Researcher: A methionine on a helix of the target, ribosomal protein uL6 from Ruegeria pomeroyi, lies amid the site this 63-residue minibinder covers.

Target: MSRIGKKPVELPSGVSAAVSGQTIEVKGPKGARSFTATDDVTITVDGNVVSITPRGMSKRARQQWGMSRTMVANLVAGVTEGFKKELEITGVGYRANAQGNTLKLNLGYSHDVDFTVPAGVTVSTPKQTEIVVEGIDQQQVGEVAAKIREWRSPEPYKGKGIRYKGEFIFRKDGKKK

Starting binder: DYDEYWRMSAEMQRLHEKMKRGEEVDEEPLEKLLEEFYEKFLEPFFERYFEEEEEEERRRRRQ

Backbone model:
Amino acid sequence: MSRIGKKPVELPSGVSAAVSGQTIEVKGPKGARSFTATDDVTITVDGNVVSITPRGMSKRARQQWGMSRTMVANLVAGVTEGFKKELEITGVGYRANAQGNTLKLNLGYSHDVDFTVPAGVTVSTPKQTEIVVEGIDQQQVGEVAAKIREWRSPEPYKGKGIRYKGEFIFRKDGKKK
Amino acid sequence: DYDEYWRMSAEMQRLHEKMKRGEEVDEEPLEKLLEEFYEKFLEPFFERYFEEEEEEERRRRRQ
């Protein structure tokens, strides 16, 4: 039984939705995204409320009911505030600079790293040691952040590298008292 | 954790694509995934957002 599928999705201020066939387009302050449901559900918009109901009583309809509701809710969240992931750089001389669709990283390699930011994601550097990845597609934001972190994952002893903000890093202490 | 957030979103998309192709998906794992994702990430967003709107509305009405 999908408890999630029964709950309507309430649209925040500044967010609108329009349904055309099996596709719902959601527009908000951060942009617009769409979701196309299978024929197993019906999507309706009534005022500020998006409702998803199953077409029939089949197992597939129940599964798509819960799936479609969650996907729509995720779209609404994305176009409202967006998704962001913050990264921190630790290490002497390590720094980042975002310009347009390029993130330049100085990470102690013999050459600078140029990371090309894909469409739909914004990367910014509020400080040389901070990287912010933002977008309306949660999965894409996460993938971009992970790719950036991979260039210099945190080392175990001094924690140098690129980490997610708030990430716990096991520090190895080789000395005994 | 960021890994949990990304992992669950990717799994939801993968399962959705399977269902679009007409493939079967186990009901219990799917329902657990959807409930957990919604409760951990989406429900807090909507509750926080609408709570902030209600606070601003009350403040305006009291002035």

Modeller: Nothing here is measured in a lab: both the structures and the effects are computed. Each trial is compared with the parent sequence, the best design so far. Replacements are always in the binder, and the residues they contact are the target's.

Researcher: Trial 1 makes F45N and R48I in the second helix. F45 rests against the target's A77, T80 and E81, and R48 forms a salt bridge with E81.

Modeller: Predicted binding is far weaker, and the binder can no longer be placed reliably. Losing a nonpolar anchor and a charge pair together probably explains it, though their shares are unknown.

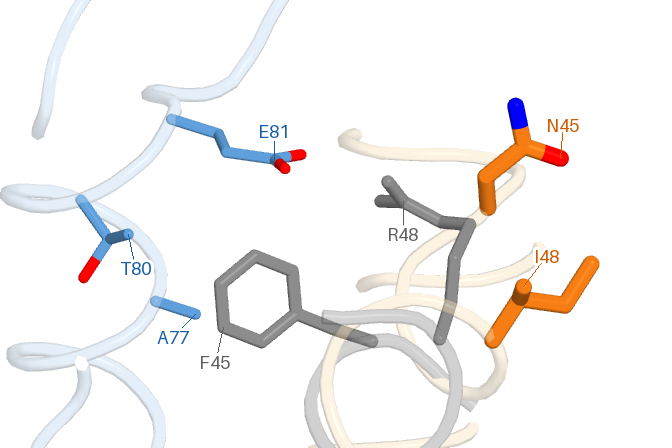
F45N and R48I near A77, T80 and E81, with the variant laid onto the earlier pose (old side chains gray, new orange, target blue). Each close-up shows one of several predicted models, with close polar atoms joined by dashes; the text follows the consensus of the predictions, so the two can differ.

Researcher: Trial 2 pairs E35L with F46Y. E35 lies against I4, and F46 against A73 and V76.

Modeller: The variant is predicted to bind worse. L35 only grazes the target, while Y46 adds V9 and a hydrogen bond to A73's backbone. A hydroxyl may suit that nonpolar patch poorly, but either replacement could be responsible.

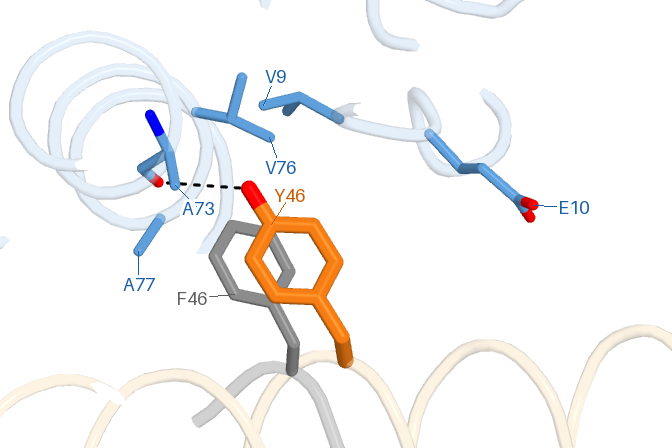
F46Y beside V9, A73 and V76.

Researcher: Trial 3 makes W6Y and L15I in the first helix. W6 touches G142, and L15 just brushes M67.

Modeller: The predicted effect is neutral. Y6 shifts to Q138 and Q139, and I15 meets M67 as the binder's M19 leaves it. These look like even trades.

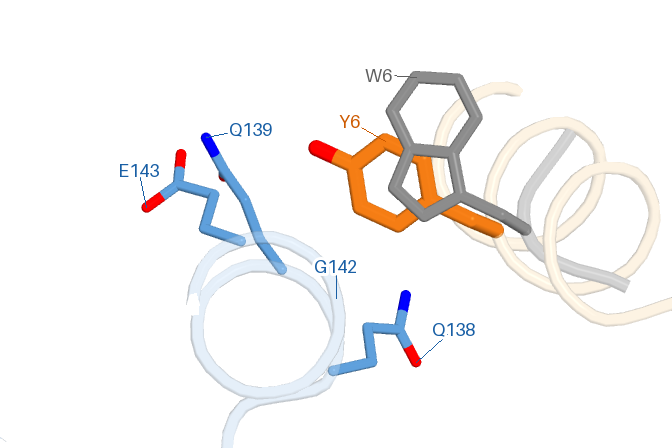
W6Y near Q138, Q139 and G142.

Researcher: Trial 4 is M12I, where the methionine leans on T70.

Modeller: Predicted binding is about the same. The shorter, branched isoleucine hardly reaches M67 or T70, suggesting that close contact here matters little.

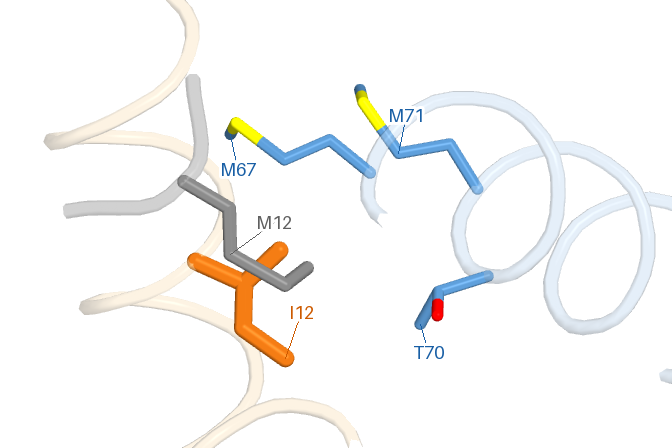
M12I facing M67 and T70.

Researcher: Trial 5 combines Y2F and S9M. Y2, in the opening loop, contacts K85 and Y164, while S9 skims Q138.

Modeller: The pair is predicted to be neutral. F2 lies against K84 and K85. M9 reaches N74 and Q138, but the binder's F37 loses N74, perhaps cancelling any gain.

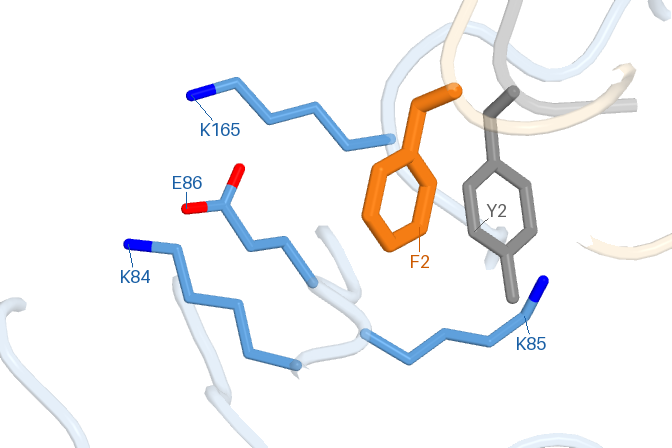
Y2F near K84 and K85, with the old binder laid onto the new pose.

Researcher: Trial 6 makes H16F and E31I. H16 sits among F35, M67 and M71, and E31 hydrogen-bonds to the backbone of M1 and S2.

Modeller: Predicted binding barely changes. F16 keeps those neighbours and adds Q64, while I31 has no lasting contact. Either both are tolerated or they offset each other.

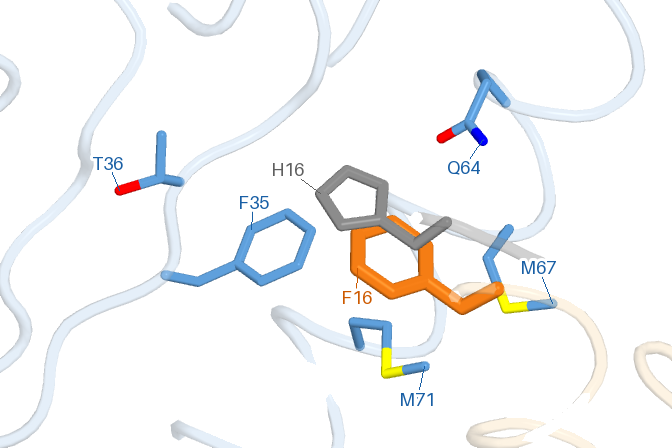
H16F among F35, Q64, M67 and M71.

Researcher: Trial 7 is F46M with F50M. F46 covers A73 and V76, and F50 covers E10 through P12.

Modeller: This is a poorer predicted binder. M46 touches only P12, and M50 settles nowhere on the target. Flexible methionines probably cover this surface less well than flat rings.

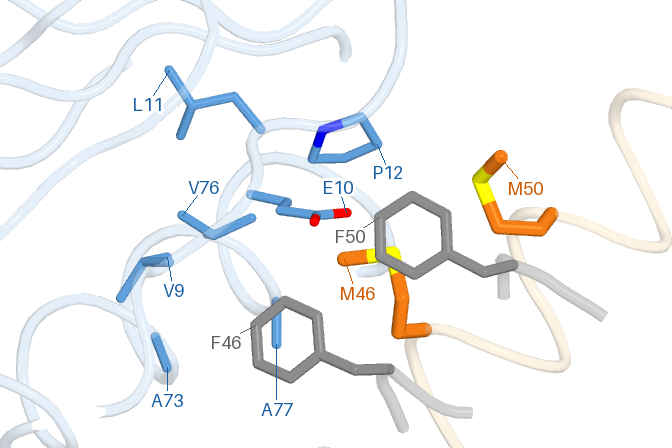
F46M and F50M near P12, A73 and V76.

Researcher: Trial 8 takes Y2F alone, at the residue touching K85 and Y164.

Modeller: The predicted effect is neutral. F2 keeps K85 and loses Y164, so the hydroxyl appears dispensable.

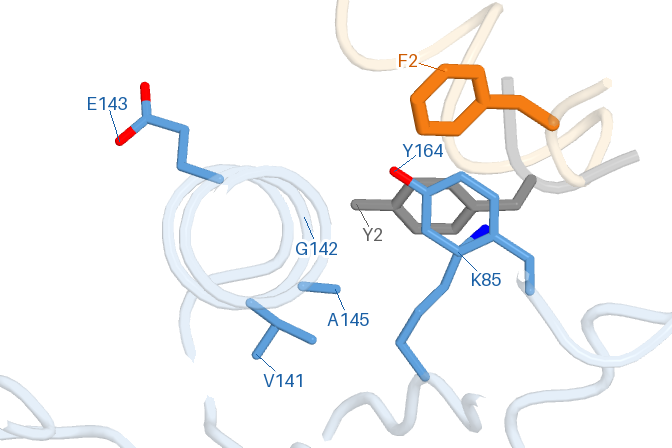
Y2F near K85 and Y164.

Researcher: Trial 9 makes E31T and E43H. E31 bonds to the target's first residues, and E43 scarcely meets K7.

Modeller: Predicted binding is essentially unchanged. Neither new residue holds a contact. As with I31, this suggests that bonds to the target's tip contribute little.

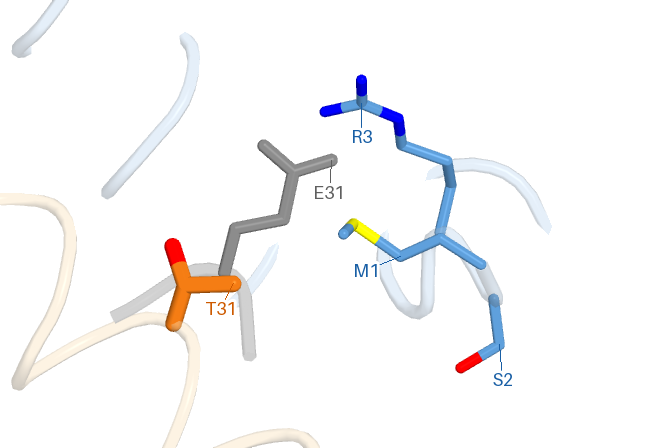
E31T near M1, S2 and R3.

Researcher: Trial 10 pairs H16Y with Y38Q. H16 contacts F35, M67 and M71, while Y38 touches I4 and hydrogen-bonds to R69.

Modeller: It is predicted to bind better and becomes the parent sequence. Y16 adds Q64 and a hydrogen bond to T36's backbone. Q38 keeps I4 and the R69 bond and reaches K7. A ring with a polar tip may suit position 16, but neither replacement is isolated.

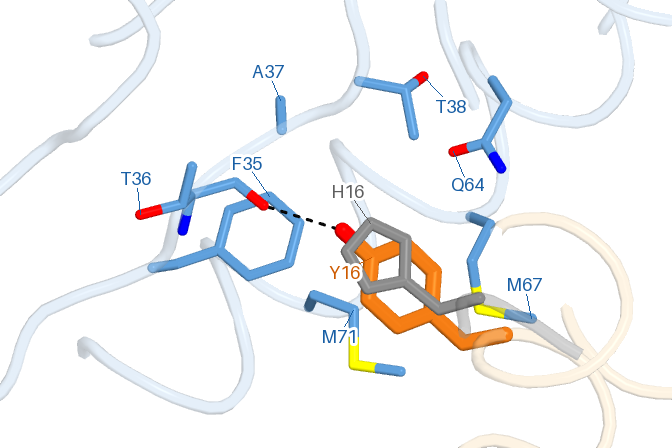
H16Y among F35, T36, M67 and M71.

Researcher: Trial 11 is E27R, early in the second helix. E27 forms a salt bridge with R62.

Modeller: The predicted effect is negative. R27 loses the bridge and only brushes Q63. Its positive charge is probably unwelcome beside the target's K59 and R62.

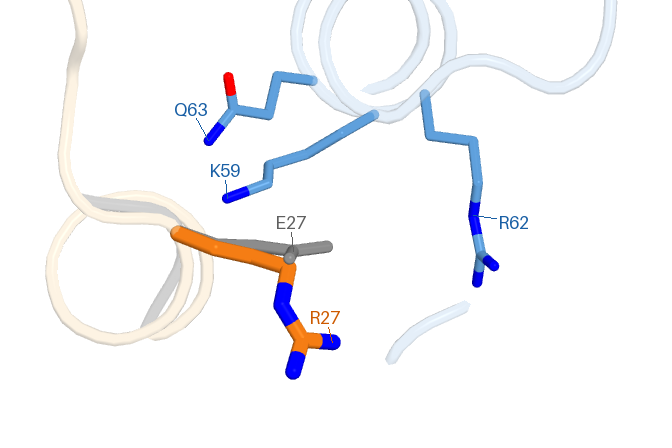
E27R near K59, R62 and Q63.

Researcher: Trial 12 makes M19V and E24D. M19 touches Q63, Q64 and M67, with a backbone hydrogen bond to R60. E24, in the connecting loop, pairs with K59.

Modeller: Predicted binding is stronger, and both replacements join the parent sequence. V19 keeps those contacts except M67, and D24 keeps the bridge. The binder's K20 gains T38 and R60, and its E28 pairs with R3. Shorter side chains may let this end settle closer, though the credit cannot be divided.

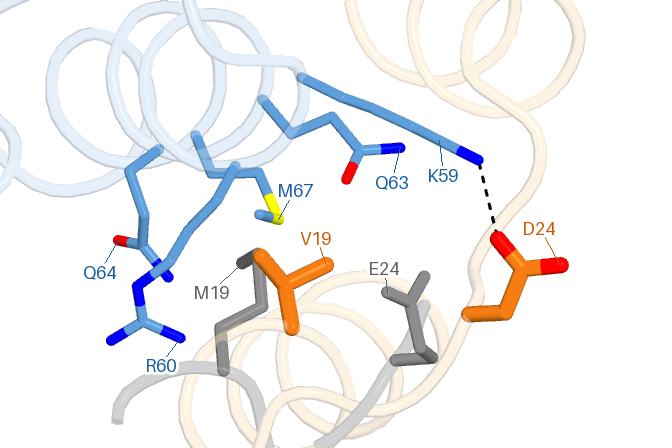
M19V and E24D near K59, R60, Q63 and Q64.

Researcher: Trial 13 is E35R. E35 now pairs with R3 and lies against I4.

Modeller: The reversal is predicted to be neutral. R35 merely grazes I4, and the bridges from binder positions 28 and 35 to R3 disappear. Those pairs are presumably too exposed to matter much.

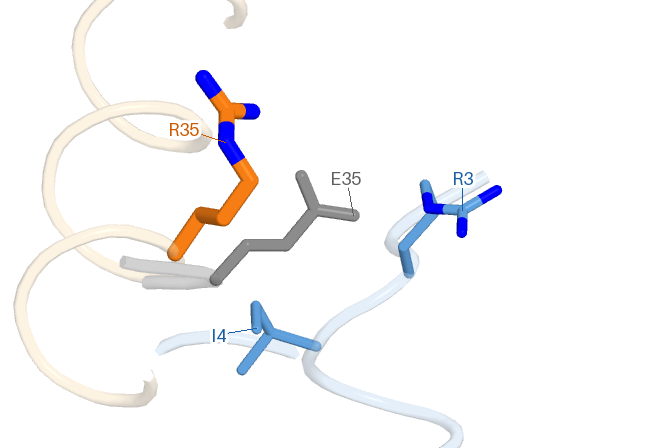
E35R beside R3 and I4.

Researcher: Trial 14 is Y5R, in the first helix. Y5 rests on F83 and Q138 and hydrogen-bonds to N74 and Q138.

Modeller: It is predicted to be beneficial and enters the parent sequence. R5 keeps those contacts and adds a backbone hydrogen bond to Q138, while the binder's W6 gains a bond to Q138's backbone. Arginine's long stem and polar tip may seat the helix better.

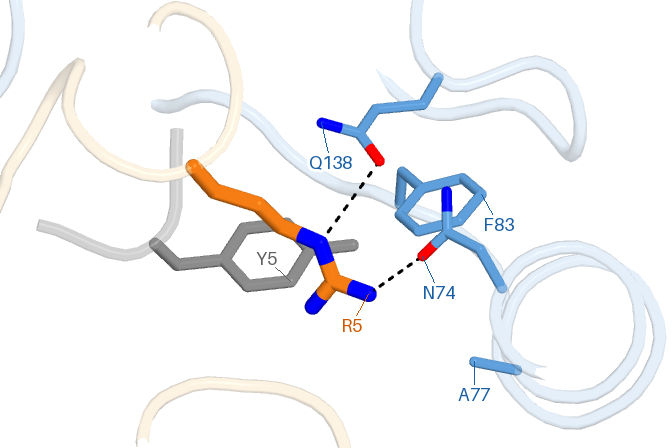
Y5R among N74, F83 and Q138.

Researcher: Trial 15 combines K20N and L30F. K20 touches T38 and bonds through its backbone to R60, and L30 contacts Q63 and M67.

Modeller: Predicted binding stays level. N20 bonds to Q64 instead, and F30 keeps leucine's partners, so there seems to be room for a ring without any reward.

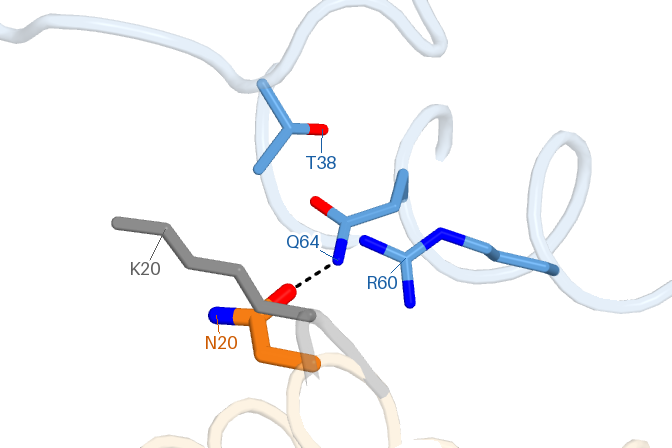
K20N near T38, R60 and Q64.

Researcher: Trial 16 makes Q38D and L42Y. Q38 touches I4 and bonds to R69, and L42 sits against A73.

Modeller: The variant is predicted to bind worse. Yet D38 forms salt bridges with K7 and R69, and Y42 reaches A77 and bonds to N74. Meanwhile the binder's R5 and W6 lose hydrogen bonds, including R5's to N74. The tyrosine may compete for that partner, though the aspartate could also be responsible.

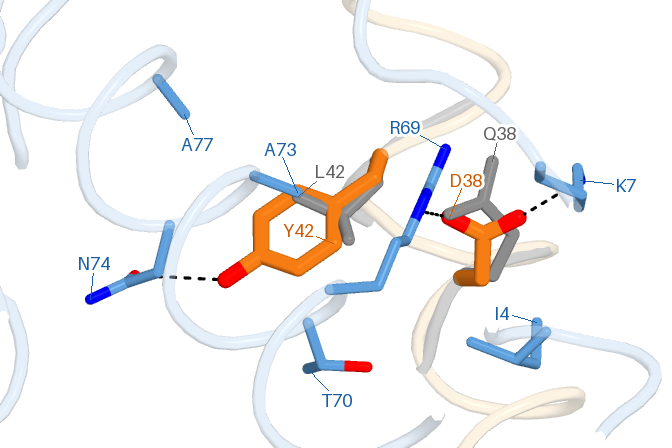
L42Y and Q38D near K7, R69, A73 and N74.

Researcher: Trial 17 is E27S. The glutamate touches K59 and Q63 and pairs with R62.

Modeller: The predicted effect is neutral. S27 hydrogen-bonds to Q63. The bridge thus seems optional, and arginine's earlier penalty more likely reflects its charge or bulk.

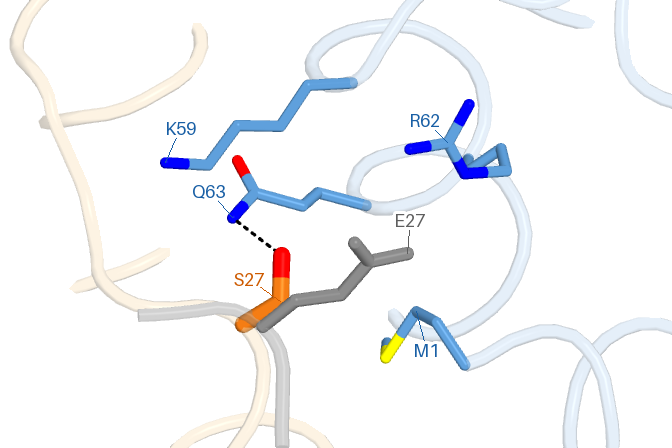
E27S near K59, R62 and Q63.

Researcher: Trial 18 pairs W6E with Y16H. W6 now spans F83, K85, Q138, V141 and G142, and Y16 contacts F35, Q64, M67 and M71.

Modeller: Predicted binding is weaker. E6 has only a salt bridge with K85, H16 bonds to Q64 but loses F35, and the binder's R5 loses its bonds to Q138. Reduced aromatic coverage at either position is a plausible cause.

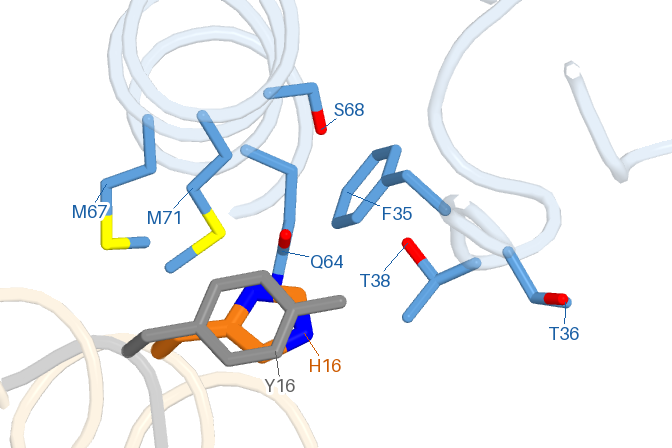
Y16H among F35, Q64, M67 and M71.

Researcher: Trial 19 makes E28D and E35Q. Both glutamates pair with R3, and E35 also touches I4.

Modeller: The pair is predicted to be neutral. D28 has no persistent contact and Q35 keeps only I4, again suggesting that bridges to R3 are expendable.

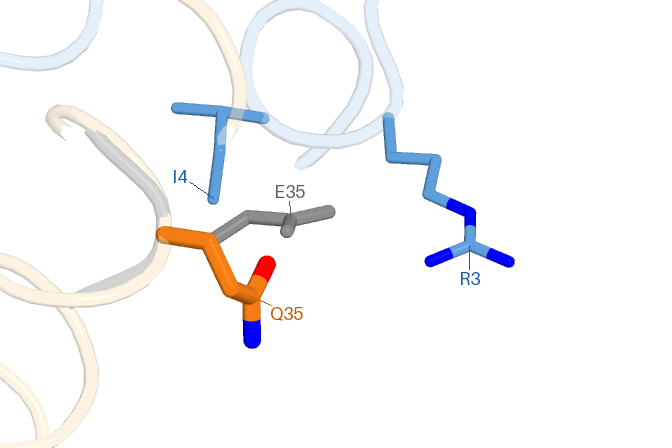
E35Q beside R3 and I4.

Researcher: Which design is best overall?

Modeller: The one from trial 14, carrying Y5R, H16Y, M19V, E24D and Y38Q. It is a far better predicted binder than the start, with a confidently modelled interface.

Final binder: DYDERWRMSAEMQRLYEKVKRGEDVDEEPLEKLLEEFQEKFLEPFFERYFEEEEEEERRRRRQ

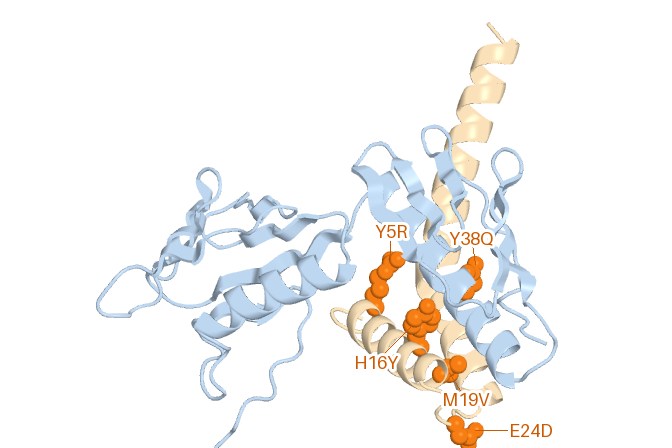
The final complex, with the target pale blue, the binder pale orange and the changed side chains as orange spheres.

Researcher: What does this target want from a binder?

Modeller: The predictions favor nonpolar coverage of the target helix running through M67, T70 and A73, with hydrogen bonds along the edges. In the binder's first helix, that means arginine at 5 reaching N74 and Q138, an aromatic at 6, and tyrosine at 16 against F35, M67 and M71. The binder's V19, D24 and Q38 are favored too, although each arrives as part of a pair. Its second helix contributes L34 against M67 and T70, phenylalanines at 45, 46 and 50, and R48 facing E81.

The predictions disfavor arginine at 27, stripping F45 and R48 together, trading the rings at 46 and 50 for methionines, and the combinations Q38D with L42Y, E35L with F46Y, and W6E with Y16H. Bonds to the target's first few residues appear optional, and extra salt bridges do not guarantee stronger predicted binding.